# Side-chain requirements at a minibinder interface with Mini-ribonuclease 3

The target was Mini-ribonuclease 3 from *Cohnella*, represented by this sequence: MTELRTNVPPPPVIAPELPPDQPVNLLNPIVLAYVGDAVFEVYIRQRLIASASRKPHELHKAATRYVSAAAQARLLARWAPLLTEEEADIARRGRNAKSGSPPRNADPGDYRHATGLESLVGYLYYRGERERLEKLIGLAFEPEETKPEGSA

The starting design was a minibinder of 72 residues: ENFEDPDELSEALDEIETEEELEDYEDRIRDYFEERAREEGSEEATVDLQRQQRRINMLLRYEFQQRQRRRQ

Backbone model:
Amino acid sequence: MTELRTNVPPPPVIAPELPPDQPVNLLNPIVLAYVGDAVFEVYIRQRLIASASRKPHELHKAATRYVSAAAQARLLARWAPLLTEEEADIARRGRNAKSGSPPRNADPGDYRHATGLESLVGYLYYRGERERLEKLIGLAFEPEETKPEGSA
Amino acid sequence: ENFEDPDELSEALDEIETEEELEDYEDRIRDYFEERAREEGSEEATVDLQRQQRRINMLLRYEFQQRQRRRQ
Repeated sequence: MTELRTNVPPPPVIAPELPPDQPVNLLNPIVLAYVGDAVFEVYIRQRLIASASRKPHELHKAATRYVSAAAQARLLARWAPLLTEEEADIARRGRNAKSGSPPRNADPGDYRHATGLESLVGYLYYRGERERLEKLIGLAFEPEETKPEGSA
Repeated sequence: ENFEDPDELSEALDEIETEEELEDYEDRIRDYFEERAREEGSEEATVDLQRQQRRINMLLRYEFQQRQRRRQ
């Protein structure tokens, strides 16, 4: 006998209680990224906690590998073939938003792509796209099969 | 300067009116966080500090845009 009925996916940890007063696709990309930064980290932390018991510093160290700008840029690249036209447009607007001076020792494109990822996460959050967020963010915990040898 | 102090960030924004002024301020924030990352000397601290910098920059950019809208 299976207990699959008792494994209904839980609701998102964070759900929008106060919807914006304009269509979500018209929200400022920075606002979307600001929210998306928090939402992304909630999903990462939840997955890490669910996978193993860790002391707080070990949890933080594990999370660091997923939340860095470089890691987010790589994740957005893996999302690219899966995005709808509207999702891709949201991510592009986030990538093109001015977001400050990137670290001198980092790829400037990573900083912009991280903002693009976070804008899309904020967008999906405000639309209540729970299953979509789980699918996309879950890719961070799956092995990559191929990486483009792209320049950029 | 303490770029992690909300009161100092707000006071700085009172004096910032142009995109160029904001960019100069963001460069100073970058210098601050890069020095802190150098002092910590670990990859984990560097990532954490870079994320803090990004969050501060997002807040600054949002508030700057709101102020520019009020000036129009």

The site combined a helical surface with a loop running from Lys98 to Ala106. The target's helices presented a hydrophobic patch (Ile30, Val31 and Tyr34) and the acidic residues Asp37, Glu41 and Glu118, while its loop carried the basic Lys98 and Arg104. The binder's third helix lay across both regions, and its second helix followed the loop.

Nothing was measured in the laboratory, so all structures and changes in binding are computed predictions. Each step introduced mutations into the best design so far, called the template.

## The loop edge and the acidic surface

The first step, R61E, raised predicted affinity. Arg61, on the binder's third helix, had rested against the target's Ile30 and Lys98. Glutamate instead lay along Lys98, Ser99 and Gly100, and the binder's Asn57 gained a hydrogen bond to the backbone of target Ser101. Replacing a positive charge with a negative one beside a lysine probably helped the helix settle against the loop. This variant became the template.

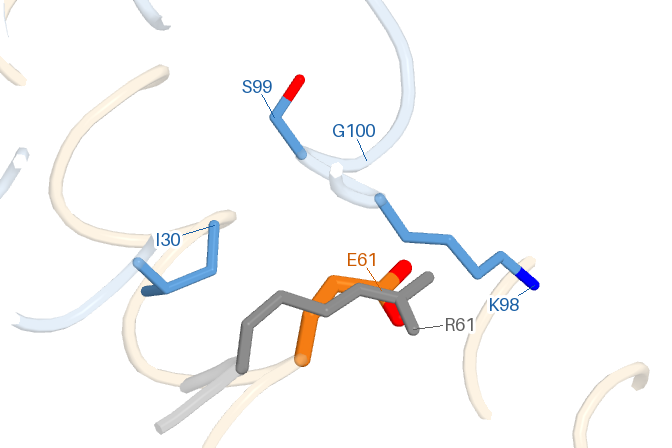
R61E beside target Ile30 and Lys98 to Gly100, with the old side chain gray, the new one orange and target residues blue. Here and below, any dashes link polar atoms that lie close in one sampled model; the text counts only contacts that most of the models share.

E26G/D48N/R55M ranked worse and was discarded. Glycine gave up the packing of binder Glu26 on target Gly100, and Asn48 lacked the aspartate's hydrogen bond to target His60. Met55 touched the target's Tyr34 and Asp37 but could not reproduce the arginine's salt bridge to Asp37. Any of these losses could have contributed.

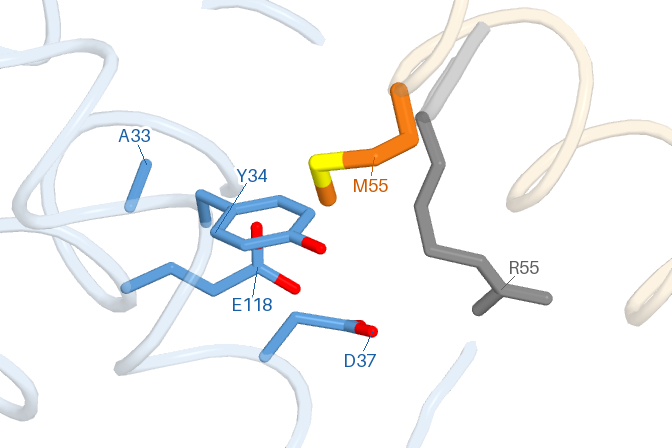
R55M with target Ala33, Tyr34, Asp37 and Glu118.

With R54K/M58I, predicted affinity rose, and both mutations entered the template. Lys54 kept the arginine's links to the target's Glu118, Thr115 and Tyr111, losing a hydrogen bond to Gln72 but adding packing against Thr115. Ile58 stayed on target Ile30 without the methionine's contact with Ser99. The more compact pair may have fitted better, although this step could not separate their effects.

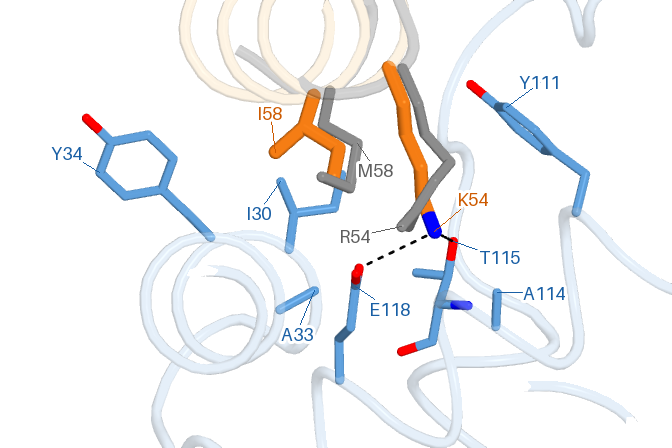
R54K/M58I among target Ile30, Tyr34, Tyr111, Thr115 and Glu118.

The charge reversals E44K/R55E ranked far worse, and the binder could not be placed reliably on the target. In the template, Glu44 lay against target Lys61 and Thr64, and Arg55 formed a salt bridge with target Asp37. Each mutation would have brought like charges together, making repulsion a plausible cause.

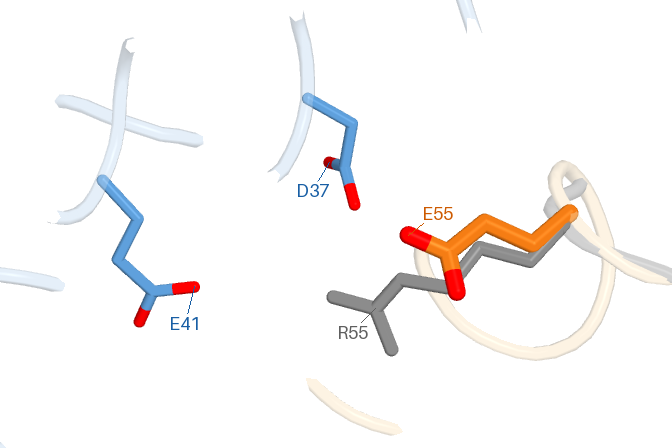
R55E, laid onto the template's pose, near target Asp37 and Glu41.

Next came the single reversion K54R, and predicted affinity fell sharply. Arginine regained the hydrogen bond to target Gln72 and still bonded to Thr115 and Glu118, giving up only the packing on Thr115. The contacts hardly explained so large a fall. The comparison nevertheless isolated a preference for lysine at binder position 54, at least alongside Ile58.

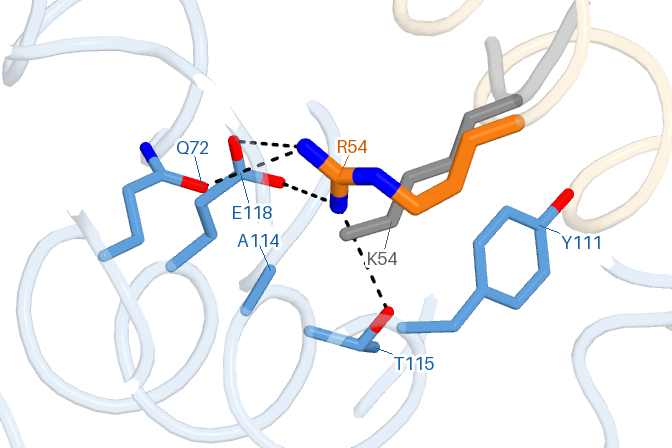
K54R with target Gln72, Tyr111, Thr115 and Glu118.

V47Q/R51I/Q53Y also ranked far worse, with no dependable model of the complex. The template's Val47 had packed against target Thr64 and Ser68, its Arg51 had paired with Asp37 and Glu41, and its Gln53 had hydrogen-bonded to the Ser101 backbone. Isoleucine could not have balanced the acidic pair, but the larger side chains at 47 and 53 may also have interfered.

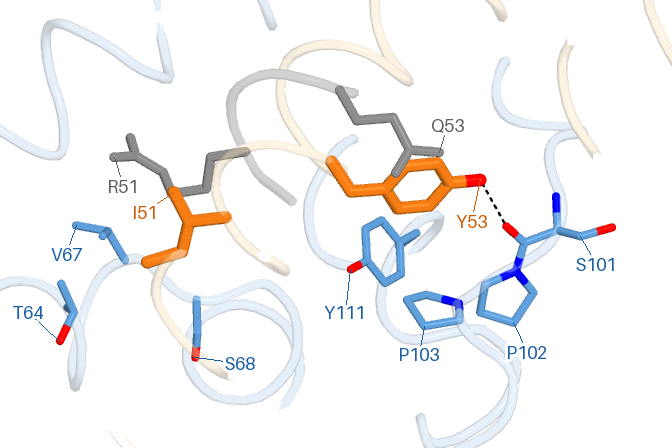
R51I and Q53Y near target Val67, Ser68, Ser101 and Pro103.

A large fall in predicted affinity followed E11R/K54R/E61R. Position 11, on the binder's first helix, made no lasting target contact with either side chain. Arg54 lost hold of target Thr115, while Arg61 kept only Lys98 of the loop residues that glutamate had touched. Hydrogen bonds from binder Glu26 and Asn57 to target Ser101 also disappeared. The result agreed with the single mutations at 54 and 61.

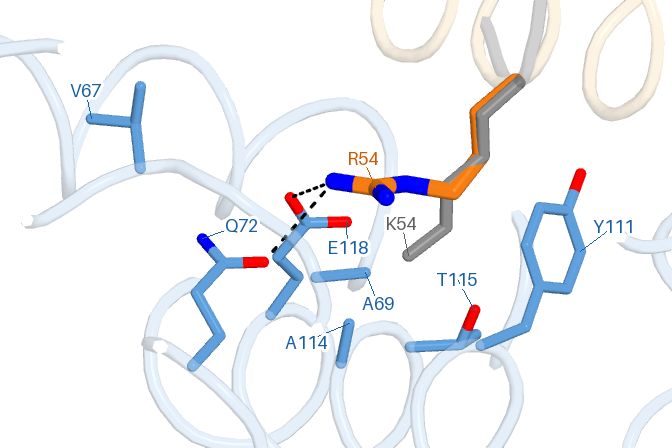
K54R surrounded by target Val67, Gln72, Tyr111, Thr115 and Glu118.

## Polar contacts along the loop and neighbouring helices

E26T/D31Q/E44N ranked far below the template. Thr26 still hydrogen-bonded to target Ser101 but no longer engaged its backbone or Gly100. Gln31 forfeited the salt bridge to target Arg104, and Asn44 touched target Lys61 without reaching Thr64. The loss of negative charge facing a partly basic surface, together with a looser hold on the loop, offered a likely explanation.

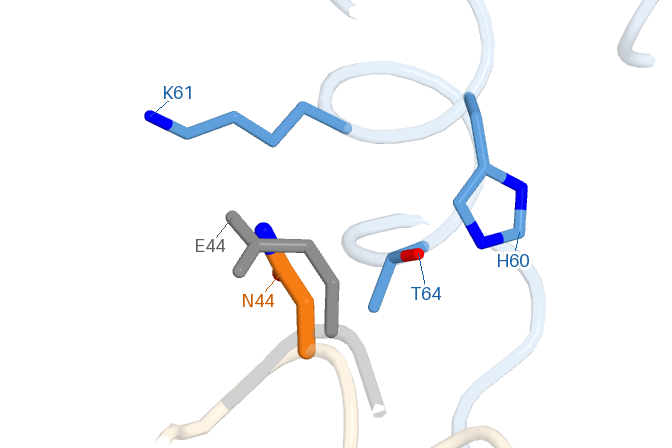
E44N beside target His60, Lys61 and Thr64.

Predicted affinity fell steeply for R51N/Q53F/N57K, whose position on the target remained uncertain. The mutations removed the arginine that had bridged target Asp37 and Glu41, along with the amides that had bonded to the Ser101 backbone. Binder Asn57 had also linked the loop to target Tyr111. With so much altered, no single loss could be blamed.

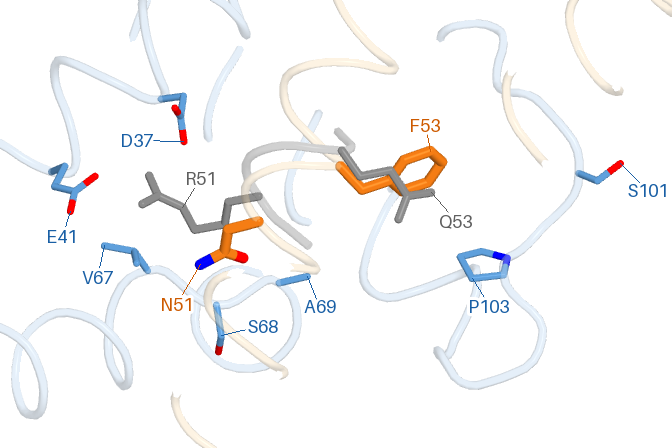
R51N and Q53F with target Asp37, Glu41, Ser101 and Pro103.

E19Q left predicted affinity essentially unchanged. On the binder's second helix, glutamine replaced a salt bridge to target Lys98 with simple packing against it. That bridge thus appeared dispensable, perhaps because binder Glu61 also lay beside the lysine. The template retained Glu19.

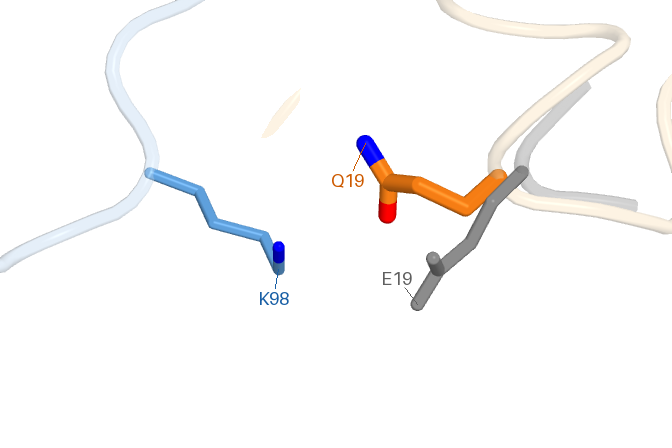
E19Q next to target Lys98.

R30D/D31E likewise ranked about level with the template and was not adopted. Binder Arg30 had held a positive charge close to target Arg104, whereas Asp30 formed a salt bridge with it and a hydrogen bond to its backbone. However, Glu31 only grazed Arg104, losing the bridge made by Asp31, and binder Asp27 no longer bonded to target Ser101. Gains and losses apparently cancelled.

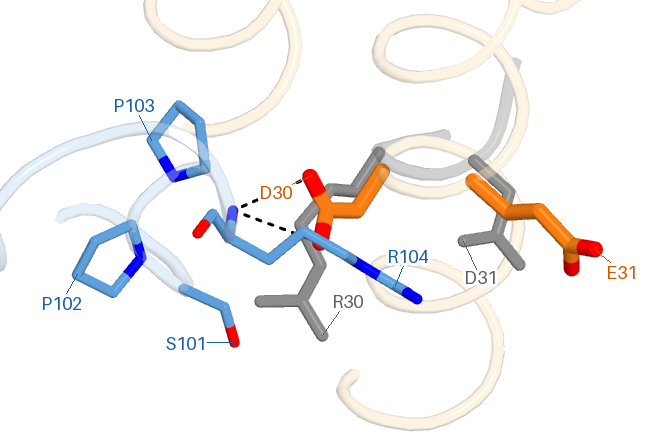
R30D/D31E along target Ser101, Pro102, Pro103 and Arg104.

D27A/R51Q lowered predicted affinity. Alanine could not supply the hydrogen bond to target Ser101. Gln51 stayed against target Val67 and bonded to its backbone, but the salt bridges to Asp37 and Glu41 were gone, as was that between binder Glu19 and target Lys98. Every replacement of Arg51 had now accompanied a worse rank, suggesting that its charge mattered, although it was never mutated alone.

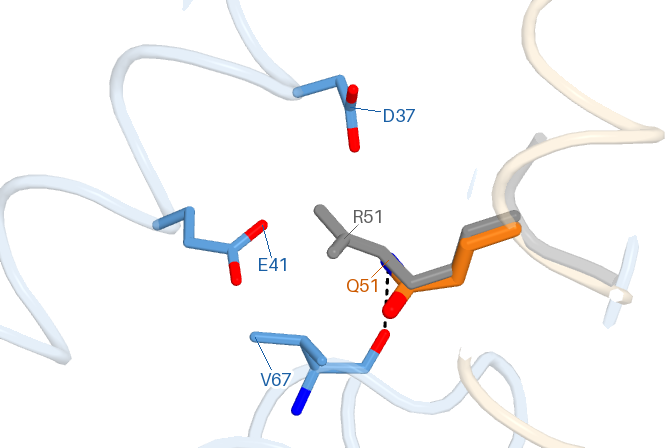
R51Q facing target Asp37, Glu41 and Val67.

The combination R30K/K54R/N57V ranked far worse. Lys30 remained near the like charge of target Arg104 without the arginine's packing or its hydrogen bond to the Pro102 backbone. Val57 touched target Gly100 but had no polar side chain to offer Ser101 or Tyr111, and Arg54 lost contact with target Thr115. Since K54R had been very costly by itself, the share of the other mutations was unclear.

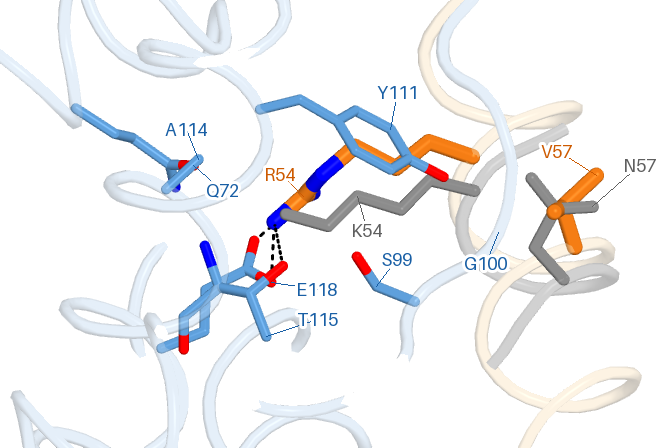
K54R and N57V among target Gly100, Tyr111, Thr115 and Glu118.

## The hydrophobic patch and the loop backbone

With I58V/L59F, predicted affinity fell substantially. The smaller Val58 still touched target Ile30, but Phe59 did not maintain the leucine's packing on target Tyr34. Both replacements were hydrophobic, so this patch probably depended on side-chain shape as well as nonpolar character.

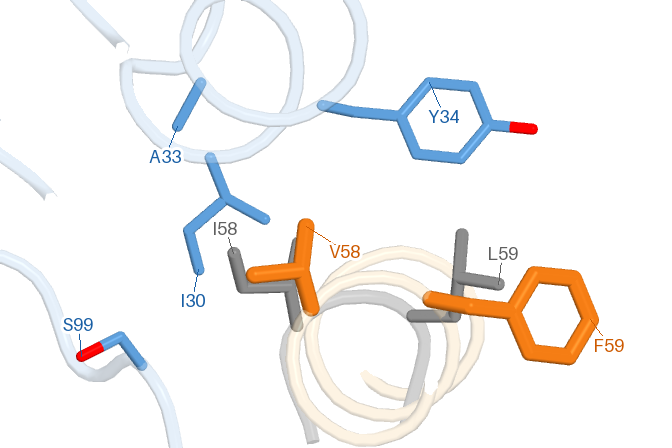
I58V/L59F near target Ile30, Ala33 and Tyr34.

Q50N/Y62F/Q65D ranked better and became the template. Asn50 remained against target Pro103 and added a hydrogen bond to Asn105. Phe62 kept the tyrosine's contacts with target Asn28 and Val31 and also reached Ile30, while Asp65 gave up the glutamine's hydrogen bond to Asn28. The new loop bond or the broader aromatic packing may have outweighed that loss, but neither was tested separately.

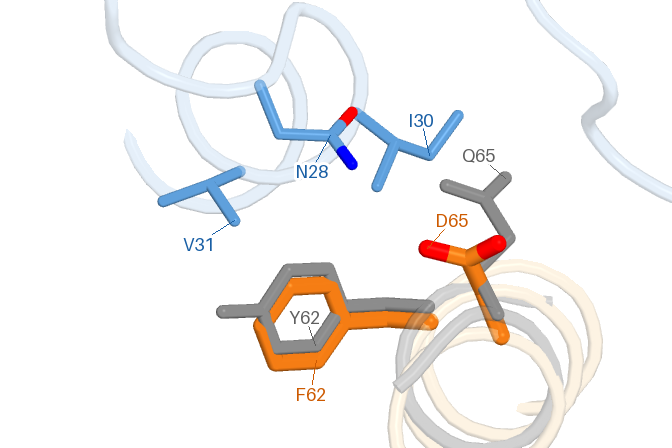
Y62F and Q65D with target Asn28, Ile30 and Val31.

E26K produced a large fall in predicted affinity and was rejected. Binder Glu26 had packed on target Gly100 and hydrogen-bonded to both the backbone and side chain of Ser101, whereas lysine merely brushed Gly100. Binder Asn57 also lost its contacts with the target's Gly100, Ser101 and Tyr111. Glutamate may therefore have held the loop in place for the third helix, consistent with the poorer ranks of the variants carrying glycine or threonine here.

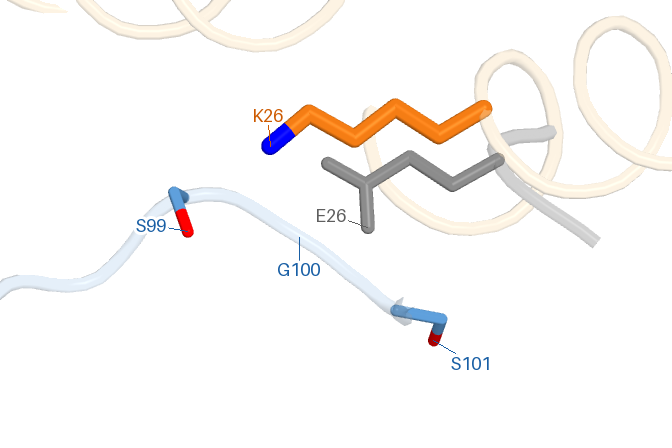
E26K beside target Ser99, Gly100 and Ser101.

## The interface as a whole

The best design carried Q50N/R54K/M58I/R61E/Y62F/Q65D. It ranked far better than the starting design, and its interface was predicted with confidence.

Its sequence was: ENFEDPDELSEALDEIETEEELEDYEDRIRDYFEERAREEGSEEATVDLNRQQKRINILLEFEFDQRQRRRQ

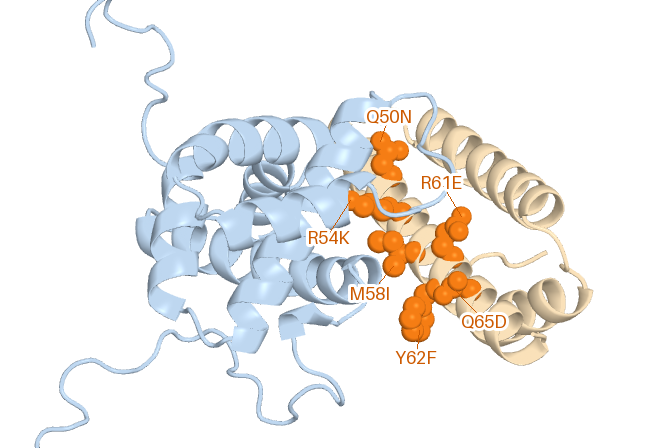
The final complex, with the target pale blue, the binder pale orange and side chains that differ from the start as orange spheres.

The predictions favored a binder that met the target's loop with acids and amides, and its acidic surface with basic side chains. Single mutations gave the clearest evidence, supporting binder Glu26 at target Ser101, Glu61 beside target Lys98, and Lys54 against target Thr115 and Glu118.

Combined mutations gave less direct support to binder Arg51 and Arg55 at the acidic patch formed by target Asp37 and Glu41, and to Glu44 near target Lys61. They also pointed to the binder amides Asn50, Gln53 and Asn57 along the loop, and to Ile58, Leu59 and Phe62 over the target's Ile30, Val31 and Tyr34. Binder position 19 tolerated glutamine, and positions 30 and 31 tolerated an acidic pair.

The predictions disfavored lysine at binder position 26 and arginine at 54 or 61. They also went against combinations that removed the positive charge at 51 or 55, placed an aromatic ring at 53 or 59, or replaced the hydrogen-bonding amide at 57.